# Swapping side chains in a minibinder against a putative nitroreductase

The target is the putative NADH dehydrogenase/NAD(P)H nitroreductase HY17_14995 from Alphaproteobacteria.

Target sequence: MAHPVNDHALDVIFRDARSYNGWREEDVPEVLIRAVYDLAKLGPTSANNSPARFVFISSEESKARLVPLMSEGNREKTQKAPWTVIVAHDMEFHEKIPKLFPHAPEAKDWFHHIKEETAFRNGTLQGAYLMLAARSLGLDCGPMSGFDAAGVNKEFFESQDGEMKNWKANFICNIGHGDRTTIFDRSPRLAFDEACRIL

Starting binder: MLERLYRELRRLIDDDDDDDDDDEEFRRYFGVDPDDEDAFVARLRSYLDRGPQLLELVLKEVAFDYFGRDFADEAEFDAWLRR

Predicted complex (target, then binder):
């Protein structure tokens, strides 16, 4: 029988976790980012279709390319974060299915008529697992939807040779050590009977 | 084993003909001066204070990224380093 995680893990991942808008100066070594991805990739997708593609940005040069494409209210926090990930989804994700789902490689063709919906849905799911993985390793996240998606796609993907040209931005997330002095009370959540039904 | 790991990493990097990029990659990867063994050991040892498995996860990444190896646990990796 699987046992529940302990209360400390629940606190770290859910109860005490916040979306951050301010960052402490403590650095985040790349090795931790690699560990985050290696946990996050274990999350489920339909037929293991795995459409998420992650562009981790930390250099001053790459931040200078990204920050002007963020909405005005997201620019300073993105500039100051030690890492920013462009969570993208690959519009040609099906090309990897024979490798990822080898017992039924014909699944490559199962999503042709719903390719955009599938990439978006499963890419978003993998992005959520990335944030859970980051929290699990003691990192904080600041997800954002306020950015120029067409500009990000042009700057980072459409100009690239190879597979990256087919990637599209899904959302963008800062990763680092959050500054707890920049957060306030948690916003309200819906009650069970407001968001759920048992049938 | 962290001191031996540092020495093996430096041996690997110093044997590469293009090591100017390797030092910058090391600094980005570990968050320490590549010439400062004490800082390297202190940084990795600090992960023991952050959670019961964090150092082990970090060592697994290092084993794969620098040595192309996938070890079941820290003890297996340490034994490999001693050879």
């Amino acid at each position: 029988m699987a046992h529940p995680v302990n209360d400390h893990a629940l606190d770290v991942i859910f109860r005490d976790a916040r979306s951050y808008n301010g960052w402490r100066e403590e650095d985040v070594p790349e090795v931790l980012i690699r560990a985050v991805y290696d946990l996050a990739k274990l999350g489920p997708t339909s037929a293991n279709n795995s459409p998420a593609r992650f562009v981790f940005i930390s250099s001053e040069e790459s931040k200078a390319r990204l920050v002007p494409l963020m909405s005005e209210g997201n620019r300073e926090k993105t500039q100051k974060a030690p890492w920013t990930v462009i969570v993208a989804h690959d519009m040609e994700f099906h090309e990897k299915i024979p490798k990822l789902f080898p017992h039924a490689p014909e699944a490559k063709d199962w999503f042709h008529h719903i390719k955009e919906e599938t990439a978006f849905r499963n890419g978003t799911l993998q992005g959520a697992y990335l944030m859970l993985a980051a929290r699990s390793l003691g990192l904080d996240c600041g997800p954002m939807s306020g950015f120029d998606a067409a500009g990000v796609n042009k700057e980072f993907f459409e100009s690239q040779d190879g597979e990256m040209k087919n990637w599209k931005a899904n959302f963008i997330c800062n990763i680092g050590h959050g500054d707890r002095t920049t957060i306030f009370d948690r916003s309200p959540r819906l009650a069970f009977d407001e968001a759920c039904r048992i049938l | 084993m962290l001191e031996r790991l540092y020495r093996e990493l430096r041996r690997l990097i110093d044997d590469d003909d293009d090591d100017d990029d390797d030092d910058e990659e090391f600094r980005r990867y570990f968050g320490v001066d590549p010439d400062d063994e004490d800082a390297f050991v202190a940084r990795l040892r600090s992960y023991l204070d952050r959670g019961p498995q964090l150092l082990e996860l970090v060592l697994k990444e290092v084993a794969f990224d620098y040595f192309g190896r996938d070890f079941a646990d820290e003890a297996e990796f340490d034994a490999w380093l001693r050879r």

All structures and binding changes here are computed predictions, not measurements.

## Round 1

The binder takes methionine in place of Tyr29, alanine in place of Leu57 and valine in place of Glu61. Tyr29 lies against the target's Glu30, Val31 and Arg34, Leu57 grazes its Leu137, and Glu61 meets its Val31, Arg34, Ala35 and Asp38. Is the predicted effect on affinity enhancing, neutral or detrimental?

Result: Enhancing, and this becomes the baseline, the design that further swaps build on. Met29 keeps tyrosine's neighbours but loses a backbone hydrogen bond to target Glu30. Binder Ala57 settles against target Leu137 and binder Phe30 against target Val31, while binder Asp65 loses its packing against target Arg34. Val61 retains most of glutamate's contacts without putting a negative charge beside target Asp38. That relief may help, though no single swap can be credited.

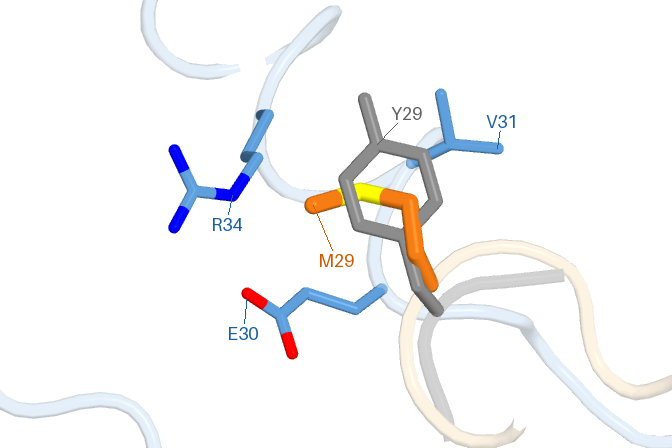
Methionine (orange) in place of Tyr29 (gray), with target Glu30, Val31 and Arg34 in blue. Here and below, any dashes link polar atoms that lie close in one sampled model; the text follows the consensus of the predictions, so the two can differ.

## Round 2

The swaps are leucine in place of Phe30, serine in place of Gly31 and methionine in place of Arg50. Phe30 rests on target Val31, Gly31 brushes target Asp27 and Pro29, and Arg50 forms a salt bridge with target Glu26. Would this variant be expected to lose grip?

Result: Yes, its predicted grip loosens greatly, and the baseline stays. The model cannot place it reliably on the target. Losing an aromatic ring, a flexible glycine or a charge pair could each contribute.

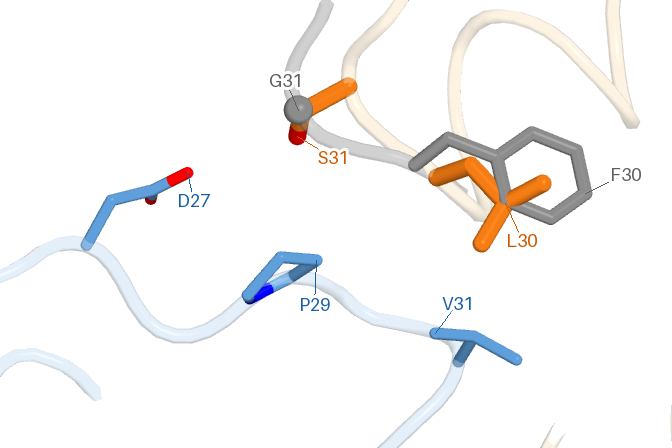
Leucine in place of Phe30 and serine in place of Gly31, with target Asp27, Pro29 and Val31.

## Round 3

This round puts lysine in place of Arg28, leucine in place of Met29 and aspartate in place of Tyr47. Arg28 holds target Glu30 by a salt bridge and a backbone hydrogen bond, Met29 covers target Glu30, Val31 and Arg34, and Tyr47 leans on target Leu32. Should the variant bind worse than the baseline?

Result: Yes, it is predicted to bind far worse and is dropped. No dependable bound arrangement emerges. A charge beside the target's nonpolar Leu32 is one plausible cost.

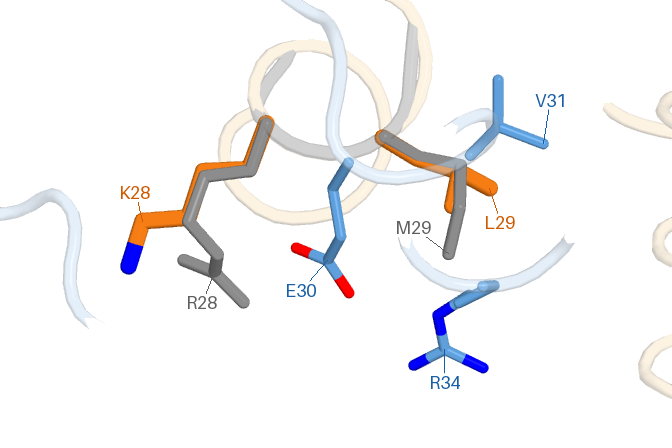
Leucine in place of Met29 and lysine in place of Arg28, with target Glu30, Val31 and Arg34.

## Round 4

The binder gets alanine in place of both Arg27 and Met29, and glycine in place of Leu54. Arg27 has no lasting target contact, Met29 spans target Glu30, Val31 and Arg34, and Leu54 meets target Leu137. Is this predicted to improve on the baseline?

Result: No, it is a large step backward and is discarded. Its position on the target is uncertain. The shorter side chains probably give up nonpolar contact, and glycine may weaken the binder's fourth helix.

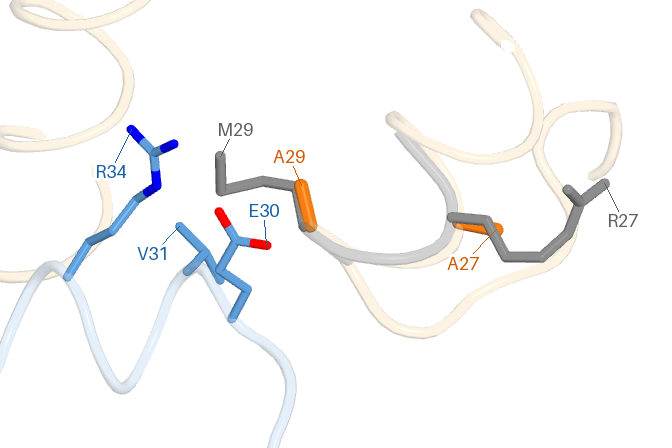
Alanine in place of Met29 and Arg27, with target Glu30, Val31 and Arg34.

## Round 5

The only swap is arginine in place of Phe64, a fourth-helix residue with no regular partner on the target. Is the computed effect on affinity enhancing, neutral or detrimental?

Result: Enhancing, and Arg64 joins the baseline. It forms a salt bridge with target Asp38, which likely outweighs any repulsion from the target's nearby Lys41.

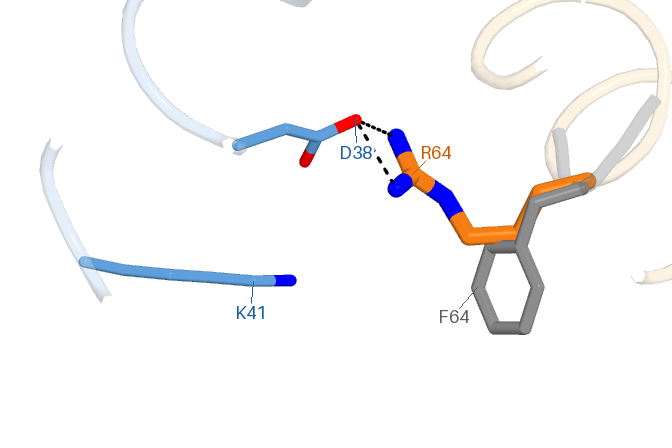
Arginine in place of Phe64, with target Asp38 and Lys41.

## Round 6

This variant has alanine in place of Leu12 and leucine in place of both Tyr47 and Val62. Leu12, in the first helix, does not engage the target, Tyr47 contacts target Leu32, and Val62 skims target Val31. Would its modelled grip loosen?

Result: Yes, sharply, so the baseline holds. Binder Leu62 now presses on target Val31 and binder Leu54 reaches target Leu32, but Leu47 finds no lasting partner. The binder's Arg50 and Val61 also let go of target Glu26 and Val31, respectively, suggesting an unfavourable shift across the interface.

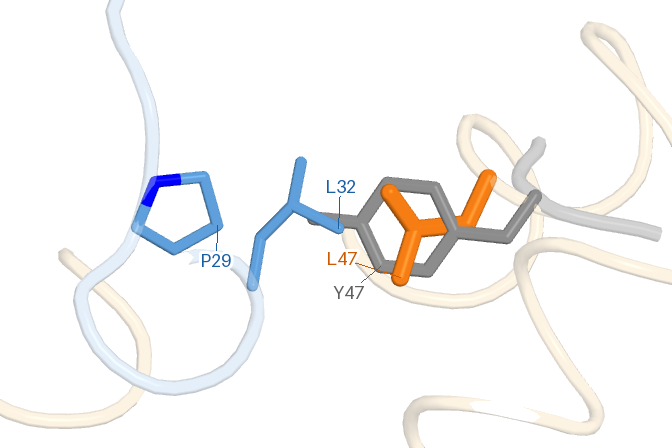
Leucine in place of Tyr47, with target Pro29 and Leu32.

## Round 7

The second helix receives alanine in place of Glu24, which makes no sustained target contact. Should this bind worse than the baseline?

Result: No, predicted binding is about the same, and the swap is not kept. Alanine also stays clear of the target, which probably explains why so little changes.

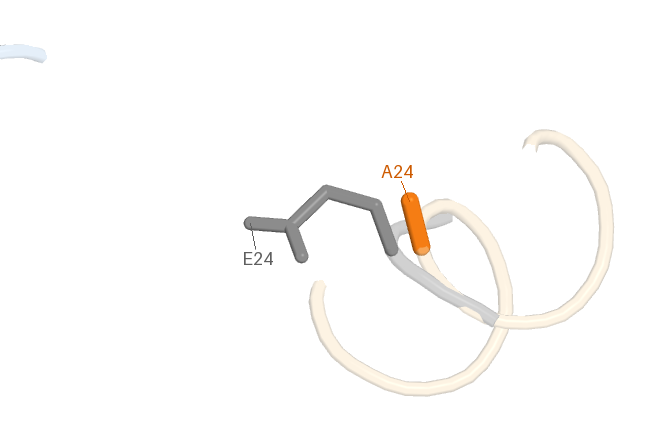
Alanine in place of Glu24, with no target residue close enough to draw.

## Round 8

The swaps are leucine in place of Met29, glycine in place of Leu54 and threonine in place of Val61. Met29 touches the target's Glu30, Val31 and Arg34, Leu54 its Leu137, and Val61 its Val31, Arg34 and Ala35. Is an improvement predicted?

Result: No, a major step backward, leaving the baseline unchanged. There is no trustworthy complex to inspect. Leu29 and Gly54 have each appeared in a large setback, and threonine brings a hydroxyl to a nonpolar contact, so disrupted packing is a reasonable guess.

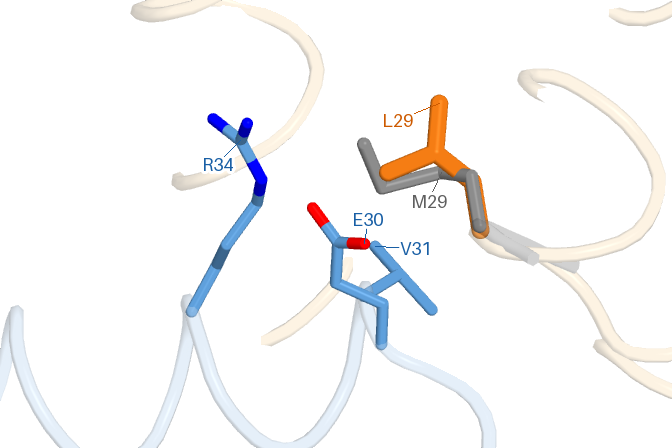
Leucine in place of Met29, with target Glu30, Val31 and Arg34.

## Round 9

The binder takes leucine in place of Tyr47, isoleucine in place of Ala57 and serine in place of Val61. Tyr47 sits on target Leu32, Ala57 only brushes target Ala35 and Leu137 in this baseline, and Val61 covers target Val31, Arg34 and Ala35. Is the predicted effect on affinity enhancing, neutral or detrimental?

Result: Strongly detrimental, and nothing is kept. The binder cannot be positioned with confidence. Serine may be too small and polar, isoleucine too bulky, or leucine a poor substitute for a ring.

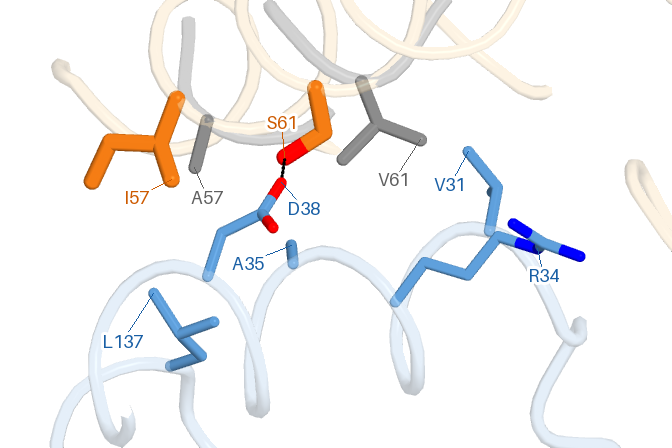
Serine in place of Val61 and isoleucine in place of Ala57, with target Val31, Arg34, Ala35, Asp38 and Leu137.

## Round 10

This round puts methionine in place of Leu2, aspartate in place of Glu56 and leucine in place of Asp65. Of these, only Asp65 engages the target, through a salt bridge to its Arg34. Would the binder be expected to lose grip?

Result: No, its predicted grip tightens, and all three swaps enter the baseline. Leu65 lies against target Arg34, while Met2 and Asp56 stay off the interface. Binder Arg50 loses its salt bridge to target Glu26. Arginine's hydrocarbon stem can suit a nonpolar neighbour, which may explain the gain, although Leu65 is not tested alone.

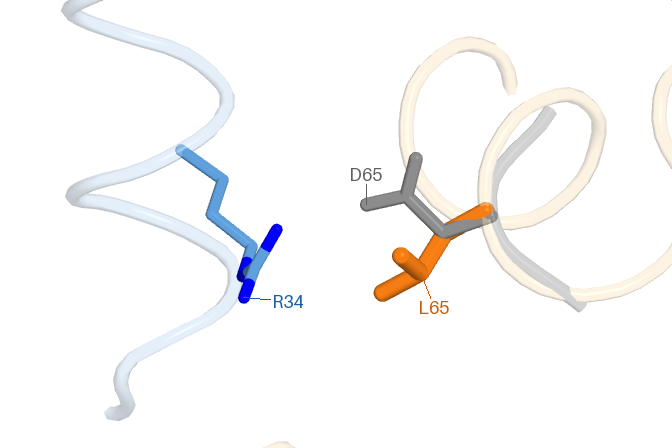
Leucine in place of Asp65, with target Arg34.

## Round 11

The variant carries leucine in place of both Asp19 and Phe71, and phenylalanine in place of Tyr47. Tyr47 rests on target Leu32, and the others have no consistent target partner. Should it bind worse than the baseline?

Result: Yes, predicted binding is worse, and it is set aside. Phe47 contacts target Pro29, Val31 and Leu32, and binder Arg43 reaches target Pro29, but binder Ala57 leaves target Leu137. Neither new leucine engages the target. These contacts do not clearly explain the decline.

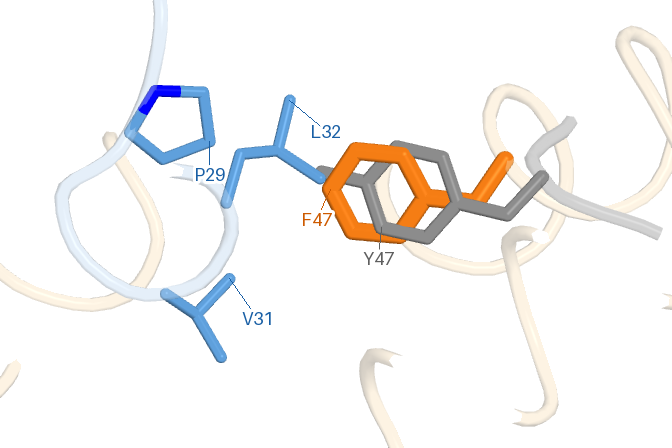
Phenylalanine in place of Tyr47, with target Pro29, Val31 and Leu32.

## Round 12

Phenylalanine in place of Tyr47 now comes with glycine in place of Asp16 and lysine in place of Leu48. Only Tyr47 regularly touches the target, at its Leu32. Is this predicted to be an improvement?

Result: No, it is roughly equal, and the baseline stays. The contacts change as in round 11, suggesting that the earlier decline involves the accompanying swaps.

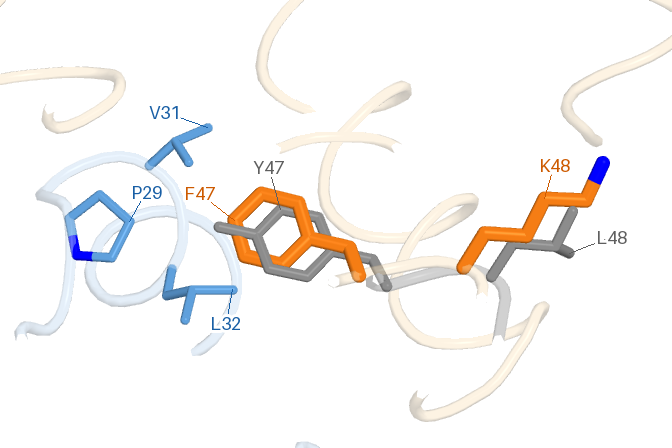
Phenylalanine in place of Tyr47 and lysine in place of Leu48, with target Pro29, Val31 and Leu32.

## Round 13

The second helix gets arginine in place of Glu25, and a loop gets leucine in place of Phe71 and asparagine in place of Asp73. None of the three has a lasting target contact. Is the modelled effect on affinity enhancing, neutral or detrimental?

Result: Neutral, and the swaps are not carried forward. The new residues also remain off the interface. Leu71 seems tolerated, which makes binder Leu19 a suspect in round 11, though an unproven one.

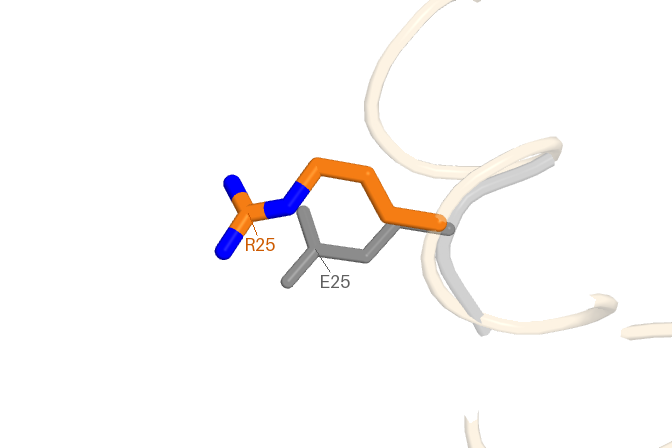
Arginine in place of Glu25, with no target residue near enough to show.

## Round 14

The third helix takes glutamine in place of Arg45, phenylalanine in place of Tyr47 and lysine in place of Leu48. Tyr47 meets target Leu32, while the others make no persistent target contact. Would the predicted grip loosen?

Result: No, it stays about the same, and the baseline is retained. Phe47 again spreads over target Pro29, Val31 and Leu32, and binder Arg43 touches target Pro29. The broader contact apparently brings no net benefit.

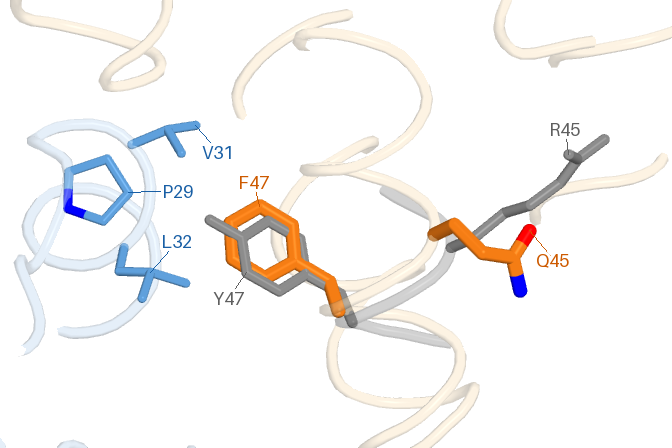
Phenylalanine in place of Tyr47 and glutamine in place of Arg45, with target Pro29, Val31 and Leu32.

## Round 15

The swaps are glutamate in place of Asp56, threonine in place of Ala57 and aspartate in place of Leu65. Asp56 is off the interface, Ala57 sits against target Leu137, and Leu65 against target Arg34. Should this bind worse than the baseline?

Result: Yes, it is predicted to bind worse and is dropped. Thr57 still touches target Leu137, and Asp65 restores the salt bridge to target Arg34. Binder Arg50 regains target Glu26 but loses a hydrogen bond to the backbone of target Gly138. The recovered salt bridges seem not to offset the other changes.

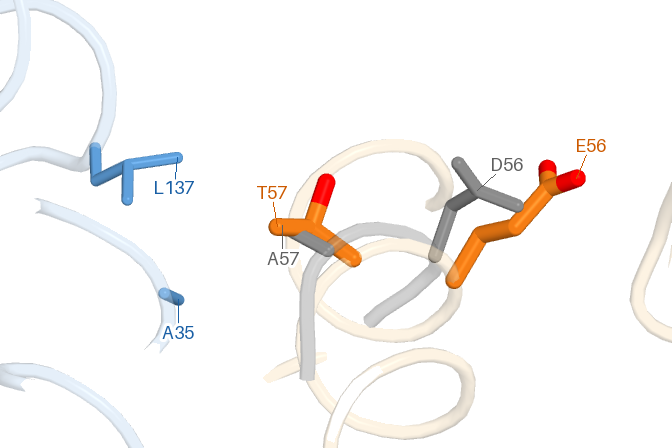
Threonine in place of Ala57 and glutamate in place of Asp56, with target Ala35 and Leu137.

## Round 16

The single swap is threonine in place of Ala57, which rests on target Leu137. Is it predicted to improve on the baseline?

Result: No, it is a step backward, so alanine stays. Thr57 touches target Ala35 and Leu137, but binder Arg50 again loses its bond to target Gly138. The branched, polar side chain may nudge the binder out of position. This swap could also account for the decline in round 15.

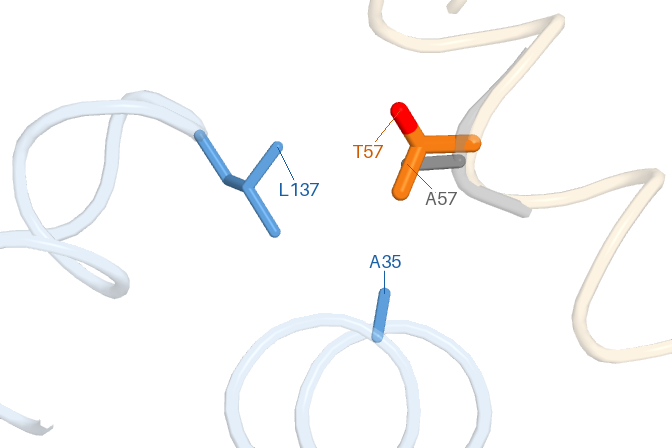
Threonine in place of Ala57, with target Ala35 and Leu137.

## What does this target want from a binder?

The best design combines the swaps of rounds 1, 5 and 10. It is predicted to bind far better than the start, and its interface is modelled with confidence.

Final binder: MMERLYRELRRLIDDDDDDDDDDEEFRRMFGVDPDDEDAFVARLRSYLDRGPQLLDAVLKVVARLYFGRDFADEAEFDAWLRR

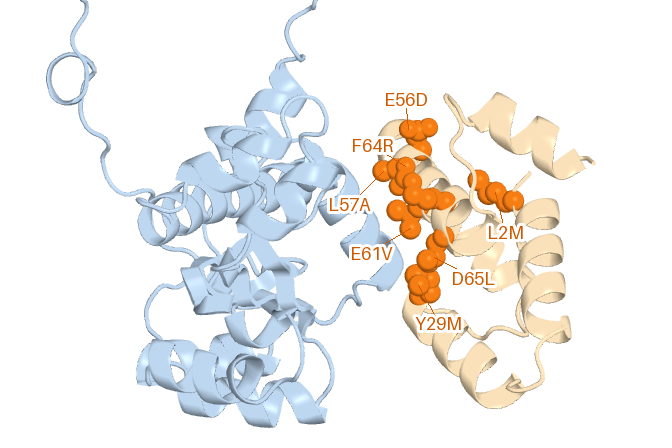
The final complex, with the target pale blue, the binder pale orange and side chains that differ from the start as orange spheres.

The predictions favour a nonpolar centre. The binder's Met29, Phe30, Val58 and Val61 gather around target Val31, and its Leu65 lies along target Arg34. Binder Leu54 and a small Ala57 meet target Leu137. An aromatic ring at binder position 47 covers target Leu32, with phenylalanine showing no advantage over tyrosine.

Around that centre they favour binder arginines: Arg28, Arg43 and Arg64 pair with the target's Glu30, Asp27 and Asp38, respectively, and Arg50 bonds to the backbone of its Gly138. Arg64 is the only gain traced to a single swap.

The predictions argue against threonine at binder position 57. Less certainly, because the swaps come in groups, they disfavour acidic or polar residues at 61, glycine at 54, leucine or alanine at 29, and losing the ring at 30 or 47. Variants that alter only positions outside the interface bring no predicted gain unless, like Arg64, the new side chain reaches the target.